# Reading a nanobody interface with a CzcE family protein

Our target is a CzcE family metal-binding protein from Pseudomonadota, possibly a single domain of it. Our binder is a 126-residue nanobody. The structures and effects on binding that follow are all computed, and none has been measured.

Target sequence: MTPTQRAALFGSPAPVPTATRTITLASGMKYVNVNSGETVAFKAEAQTVAWTFLESIQGTSVRMSTILPDIPESQGIWVHVSRSKLLTP

Starting design: DVQLVESGGGLVQAGGSLRVSCAASGRTSTLLGMGWFRQAPGKEREFVAAIDLADGDTYYADSVKGRFTISRDSAKNTVYLQMNSLKPEDTAVYYCAAVPPLAIVRLRAESSYGYWGQGTQVTVSS

Numbering runs sequentially along each chain, without an antibody numbering scheme.

The binder's CDR3 loop lies along a target strand. Its Ala103 and Val105 form backbone hydrogen bonds with target Ala50 and Thr48, and Ile104 rests against target Val49. Further along, Arg106 hydrogen-bonds to target Gln47, and Arg108 forms a salt bridge with target Glu45.

Binder Leu32 in CDR1 and Pro101 and Leu102 in CDR3 meet a helical patch at target Val16 and Pro17. In CDR2, Asp52, Asp55 and Asp57 all pair with target Lys43.

Each round changes the parent sequence, meaning the best binder so far, and is judged against it.

## Round 1: Ala103→Pro

With Ala103→Pro on the binder, predicted affinity falls far below the parent's. Alanine touches target Ala14 and shares a backbone hydrogen bond with target Ala50, while the variant cannot be placed reliably. Proline has no backbone NH and restricts the chain's shape, either of which could spoil strand pairing.

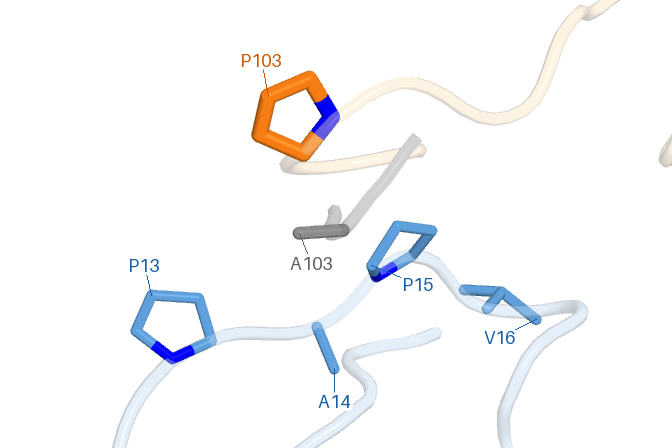
Ala103→Pro overlaid on the parent's pose near target Pro13 to Val16, with the old side chain gray, the new one orange and target residues blue. Here and below, any dashes link polar atoms that lie close in one sampled model; the text goes by what most predictions agree on, which may be fewer bonds.

## Round 2: Leu102→Tyr

In the presence of Leu102→Tyr, modelled binding appears greatly diminished. This CDR3 residue holds target Val16 through its backbone. Tyrosine could in principle do the same, yet no dependable complex emerges. Perhaps the ring disturbs the loop's shape, though the contacts do not show why.

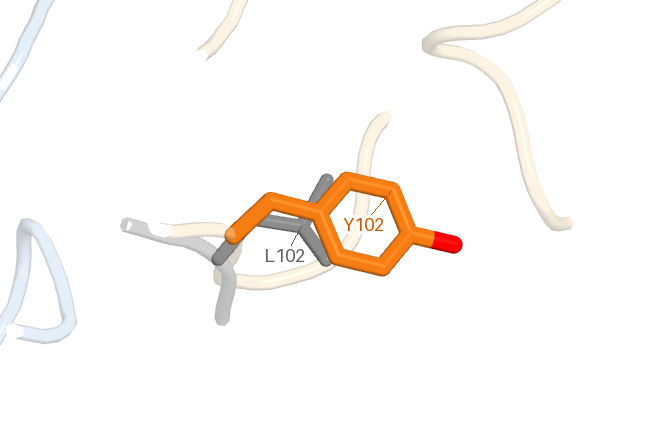
Leu102→Tyr, with no target residue near enough to draw.

## Round 3: Tyr59→Trp and Leu102→Glu

Following Tyr59→Trp and Leu102→Glu, the binder is expected to hold the target much less tightly. Tyr59 in CDR2 only grazes target Lys43 and Glu45, and Leu102 bonds to target Val16. The variant's position is uncertain, and we cannot separate the larger ring's effect from the new charge's.

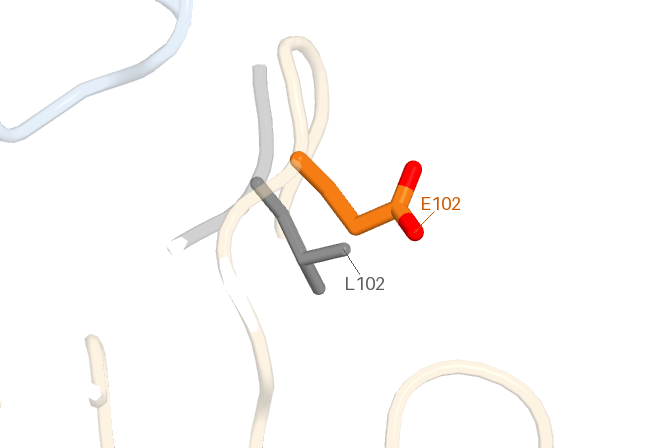
Leu102→Glu, with no target residue close enough to appear.

## Round 4: Leu32→Arg and Val105→Gln

Leu32→Arg with Val105→Gln lowers predicted affinity sharply. Both original side chains lean against target Val16, and Leu32 also reaches target Pro17. Long polar replacements plausibly suit this nonpolar patch poorly, and the model finds no convincing fit.

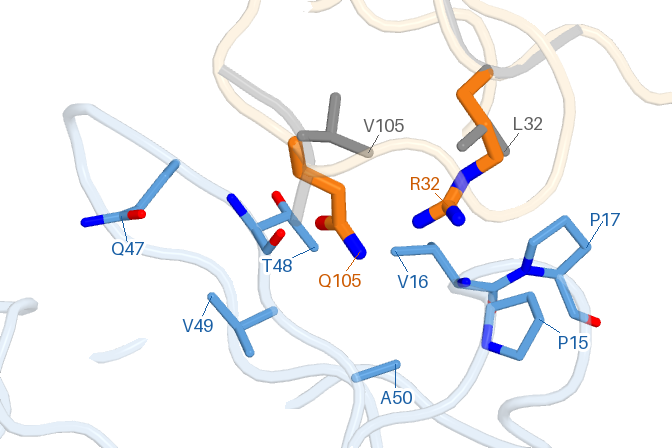
Leu32→Arg and Val105→Gln overlaid on the parent's pose, near target Pro15 to Pro17 and Gln47 to Ala50.

## Round 5: Arg106→Tyr and Leu107→Gln

With Arg106→Tyr and Leu107→Gln, computed binding appears much weaker. Arg106 lies against target Gln47 and hydrogen-bonds to it, whereas Leu107 just brushes target Ala46. The variant has no well-defined placement. Losing arginine's reach and charge is a reasonable suspect, but this pair does not isolate it.

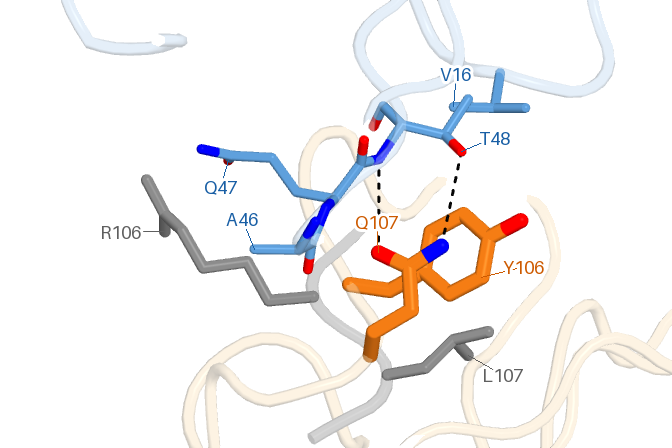
Arg106→Tyr and Leu107→Gln beside target Val16, Ala46, Gln47 and Thr48.

## Round 6: Leu102→Ala and Ile104→Thr

Following Leu102→Ala and Ile104→Thr, the binder is predicted to hold the target more tightly. Ala102 keeps the backbone bond to target Val16, and Thr104 still meets target Val49, although binder Val105 loses its contact with target Val16.

Threonine, like isoleucine, branches at its first side-chain carbon, a shape that suits strands. Still, no new contact explains the gain, and neither change can claim it alone. Both enter the parent sequence.

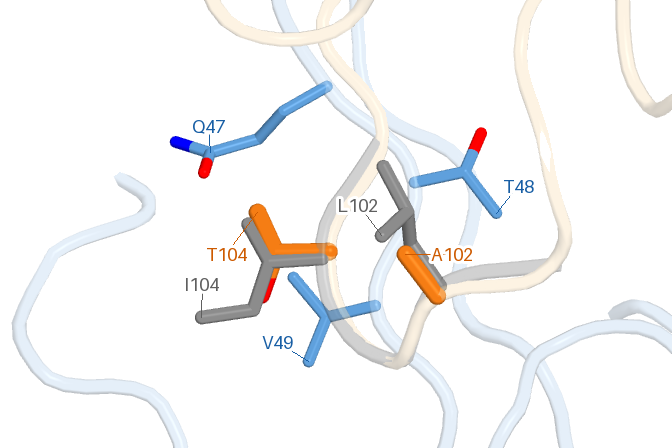
Leu102→Ala and Ile104→Thr, with target Gln47, Thr48 and Val49.

## Round 7: Leu32→Tyr and Arg106→Trp

Placing Leu32→Tyr and Arg106→Trp on the binder greatly decreases predicted affinity. Bulky rings replace the leucine against target Val16 and Pro17 and the arginine bonded to target Gln47. Crowding or lost polar contact could explain why the model cannot settle on a complex.

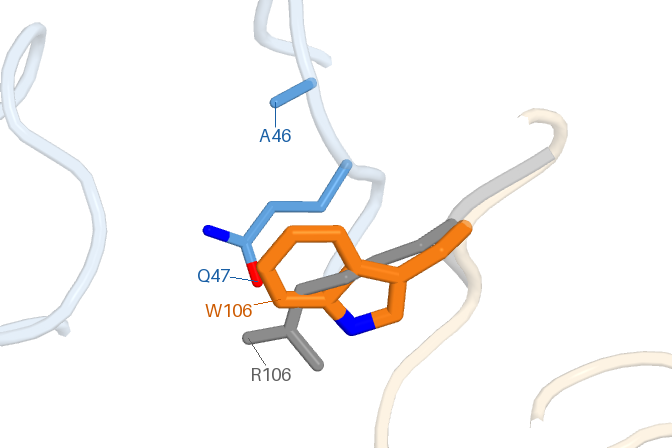
Arg106→Trp overlaid on the parent's pose beside target Ala46 and Gln47.

## Round 8: Thr30→Val and Asp52→Gln

In the presence of Thr30→Val and Asp52→Gln, modelled binding appears severely reduced. Thr30 in CDR1 scarcely reaches target Pro17, while Asp52 forms a salt bridge with target Lys43. Neutral glutamine cannot make that bridge, which may be why the variant lacks a trustworthy placement, though valine could contribute.

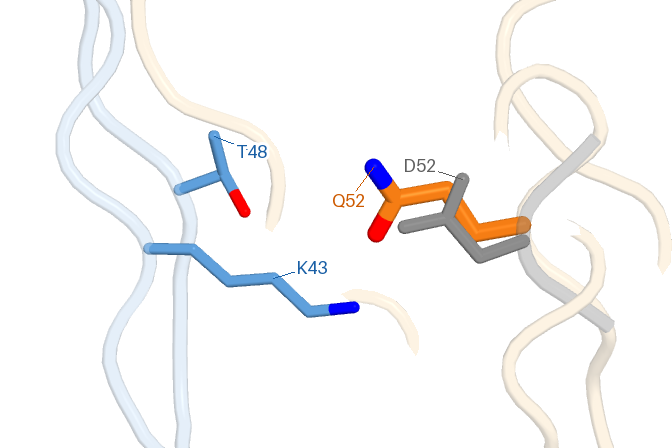
Asp52→Gln near target Lys43 and Thr48.

## Round 9: Thr104→Asp and Val105→Ser

After Thr104→Asp and Val105→Ser, the binder is expected to bind far less tightly. In the parent, Thr104 touches target Val49 and Val105 pairs with the backbone of target Thr48. The variant's arrangement is unresolved. Both replacements favor strands less, and aspartate would bring charge to a nonpolar contact.

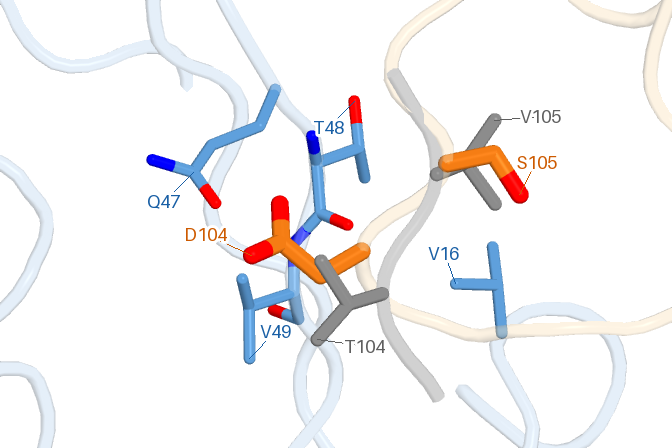
Thr104→Asp and Val105→Ser overlaid on the parent's pose near target Val16 and Gln47 to Val49.

## Round 10: Ala103→Pro and Leu107→Ile

Ala103→Pro with Leu107→Ile leaves predicted affinity far below the parent's. The backbone bond to target Ala50 is again at stake, along with a faint touch on target Ala46, and no credible complex results. Proline alone had this effect in round 1, so we learn little about isoleucine.

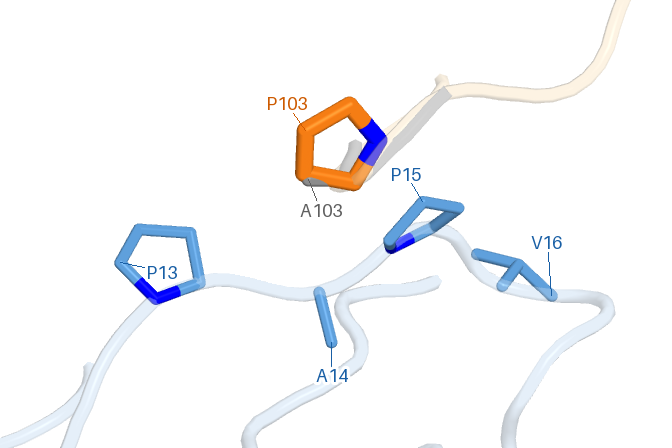
Ala103→Pro overlaid on the parent's pose near target Pro13 to Val16.

## Round 11: Leu31→Ile and Leu32→Val

With Leu31→Ile and Leu32→Val, computed binding appears greatly enhanced. Position 31 has no persistent target contact before or after. The shorter Val32 keeps target Pro17 but gives up target Val16, which binder Val105 now touches again.

A smaller CDR1 side chain may let CDR3 settle closer, although Ile31 could also help by shaping its loop. Both changes are carried forward.

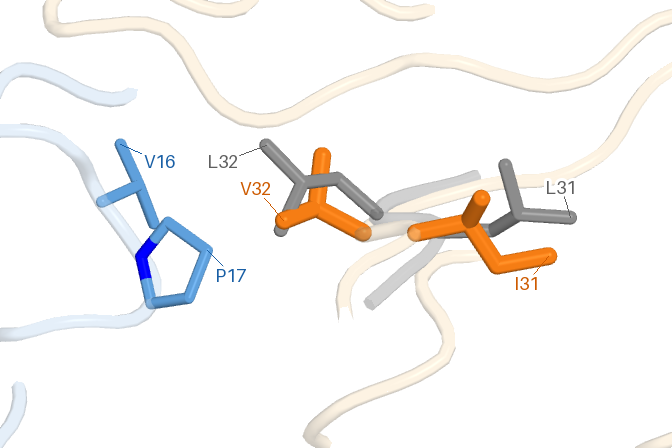
Leu31→Ile and Leu32→Val beside target Val16 and Pro17.

## Round 12: Thr30→Ser

Following Thr30→Ser, the binder is predicted to bind about as tightly as the parent. Both residues only skim target Pro17, so threonine's extra methyl group seems to matter little. The parent keeps Thr30.

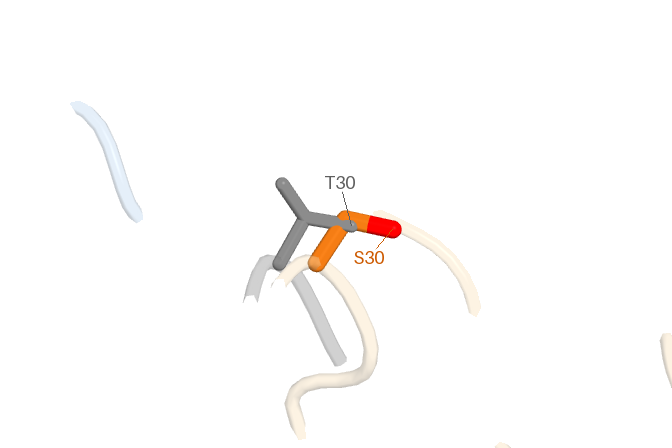
Thr30→Ser, with no target residue within drawing range.

## Round 13: Ala102→Val and Arg106→Gln

With Ala102→Val and Arg106→Gln on the binder, predicted affinity drops steeply. Valine adds branching beside the backbone bond to target Val16. Glutamine could still hydrogen-bond to target Gln47, but is shorter than arginine and uncharged. Either change might account for the variant's uncertain position.

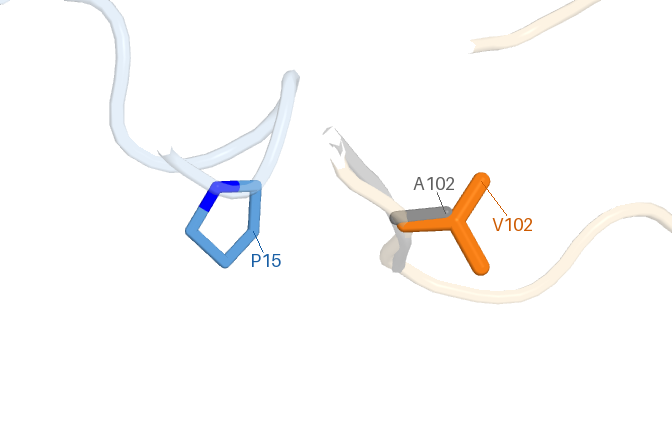
Ala102→Val beside target Pro15.

## Round 14: Arg106→Ser

In the presence of Arg106→Ser, modelled binding appears greatly diminished. Serine is probably too short to reproduce arginine's contacts with target Gln47, and the binder can no longer be placed with assurance. This single change isolates position 106. Together with the tyrosine, tryptophan and glutamine variants, it suggests a need for length and positive charge.

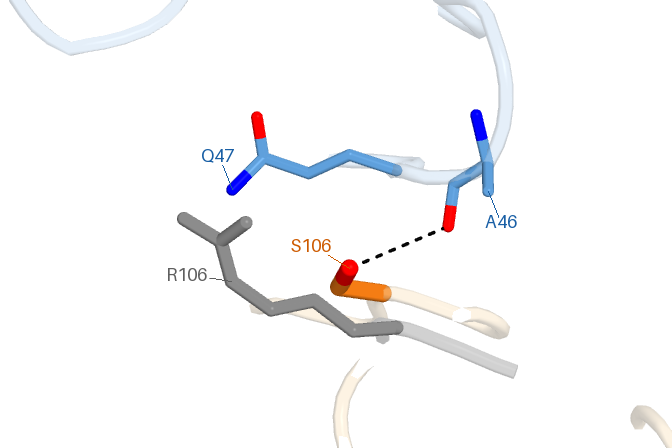
Arg106→Ser beside target Ala46 and Gln47.

## Round 15: Asp57→Tyr and Tyr59→Arg

Following Asp57→Tyr and Tyr59→Arg, the binder is expected to bind less tightly. The salt bridge from position 57 to target Lys43 dwindles to a glancing touch. Arg59, unlike the loosely engaged tyrosine, hydrogen-bonds to the backbone of target Ala44 and Glu45 and lies against that glutamate. These new contacts apparently fail to make up for the lost charge pair.

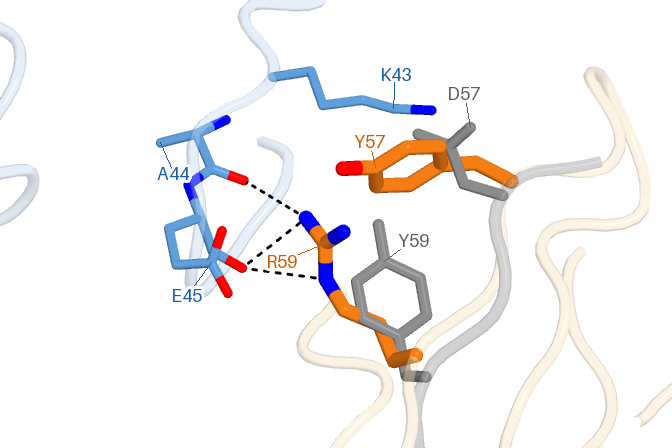
Asp57→Tyr and Tyr59→Arg near target Lys43, Ala44 and Glu45.

## Round 16: Arg108→Lys

Arg108→Lys on the binder raises predicted affinity above the parent's. The salt bridge to target Glu45 disappears, and lysine rests against target Ala46 instead. Binder Tyr59 now hydrogen-bonds to the backbone of target Glu45 and nestles against both target residues, while binder Arg106 loses its hydrogen bond to target Gln47.

The slimmer lysine may leave room for Tyr59, so giving up a salt bridge can pay when a neighbor fits better. Lys108 joins the parent sequence.

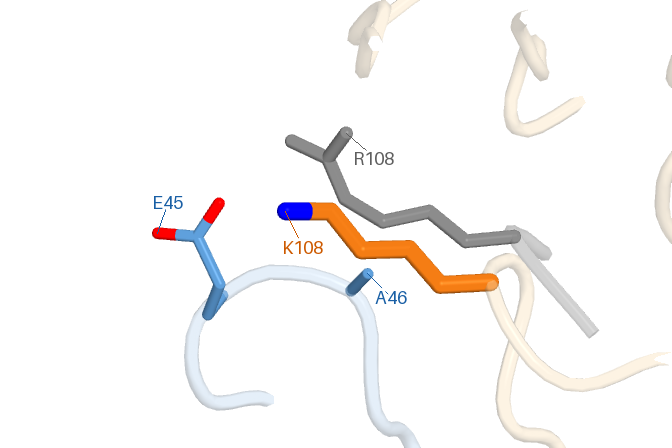
Arg108→Lys beside target Glu45 and Ala46.

## Round 17: Asp55→Glu and Thr104→Ile

With Asp55→Glu and Thr104→Ile, computed binding appears far weaker. The binder shifts, and neither new residue keeps a lasting contact, so their links to target Lys43 and Val49 vanish. Binder Tyr59 also loses a hydrogen bond to target Lys43. Isoleucine fitted the starting design, which casts suspicion on the longer glutamate, but the surrounding sequence has since changed.

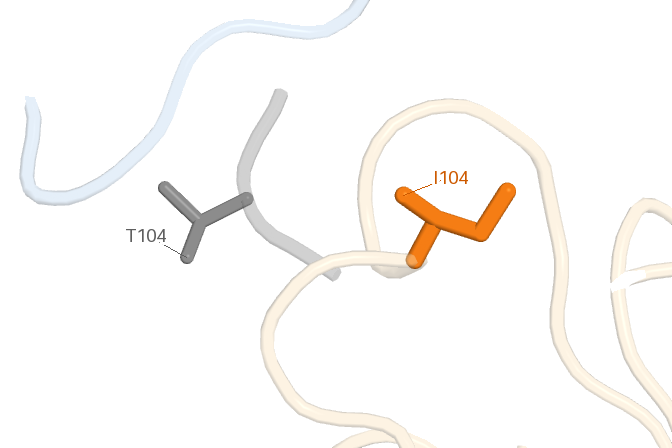
Thr104→Ile with the parent overlaid on the new pose, and no target residue near enough to draw.

## Round 18: Asp57→Ile and Val105→Lys

After Asp57→Ile and Val105→Lys, the binder is predicted to bind much less tightly. Isoleucine cannot form a salt bridge with target Lys43, and lysine would put a charge where valine meets nonpolar target Val16. No reliable complex emerges, and either mismatch could be responsible.

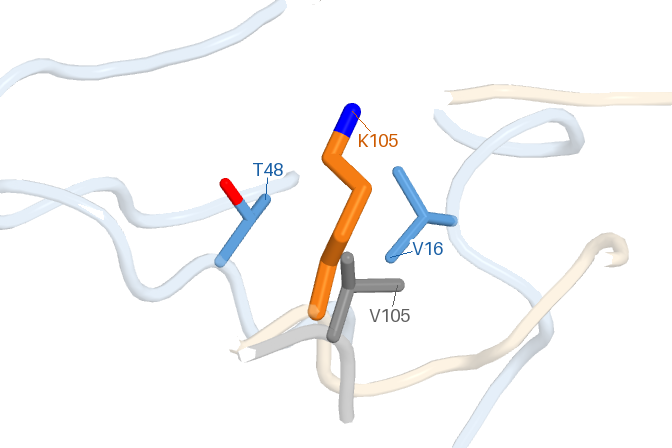
Val105→Lys overlaid on the parent's pose near target Val16 and Thr48.

## What this target wants

The best design comes from round 16 and carries Leu31→Ile, Leu32→Val, Leu102→Ala, Ile104→Thr and Arg108→Lys. Its interface is modelled with confidence, and its predicted binding is far stronger than the starting design's.

Final design: DVQLVESGGGLVQAGGSLRVSCAASGRTSTIVGMGWFRQAPGKEREFVAAIDLADGDTYYADSVKGRFTISRDSAKNTVYLQMNSLKPEDTAVYYCAAVPPAATVRLKAESSYGYWGQGTQVTVSS

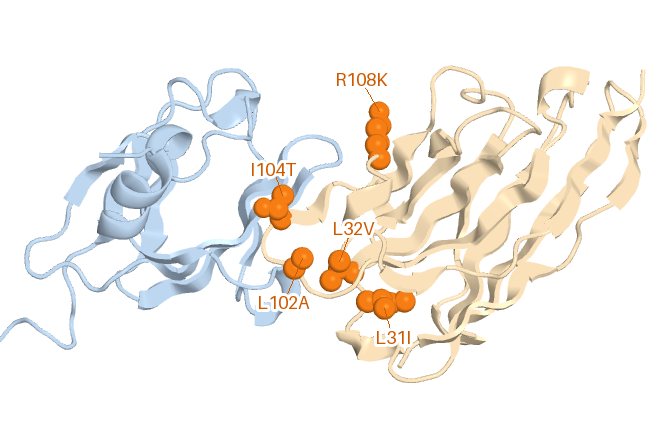
The final complex, with the target pale blue, the binder pale orange and side chains that differ from the start as orange spheres.

Above all, the predictions favor a CDR3 that pairs backbone to backbone with the target. Binder Ala102, Ala103, Val105 and Leu107 bond in this way to target Val16, Ala50, Thr48 and Ala46, respectively. Compact side chains suit this stretch: alanine at 102 and 103, threonine at 104 against target Val49, and valine at 105. Binder Val32 and Pro101 add small nonpolar contacts with target Pro17.

The predictions also favor well-placed charges. Binder Asp52, Asp55 and Asp57 surround target Lys43, and binder Arg106 lies against target Gln47 and, in the final model, forms a salt bridge with target Asp70. Lysine is preferred to arginine at binder position 108, with binder Tyr59 engaging the target's Glu45 loop.

The clearest things to avoid are proline at 103, tyrosine at 102 and the loss of arginine at 106. On the less direct evidence of paired changes, the predictions also discourage bulky residues at 32, polar or charged ones at 105, aspartate at 104 and replacement of any of the three CDR2 aspartates.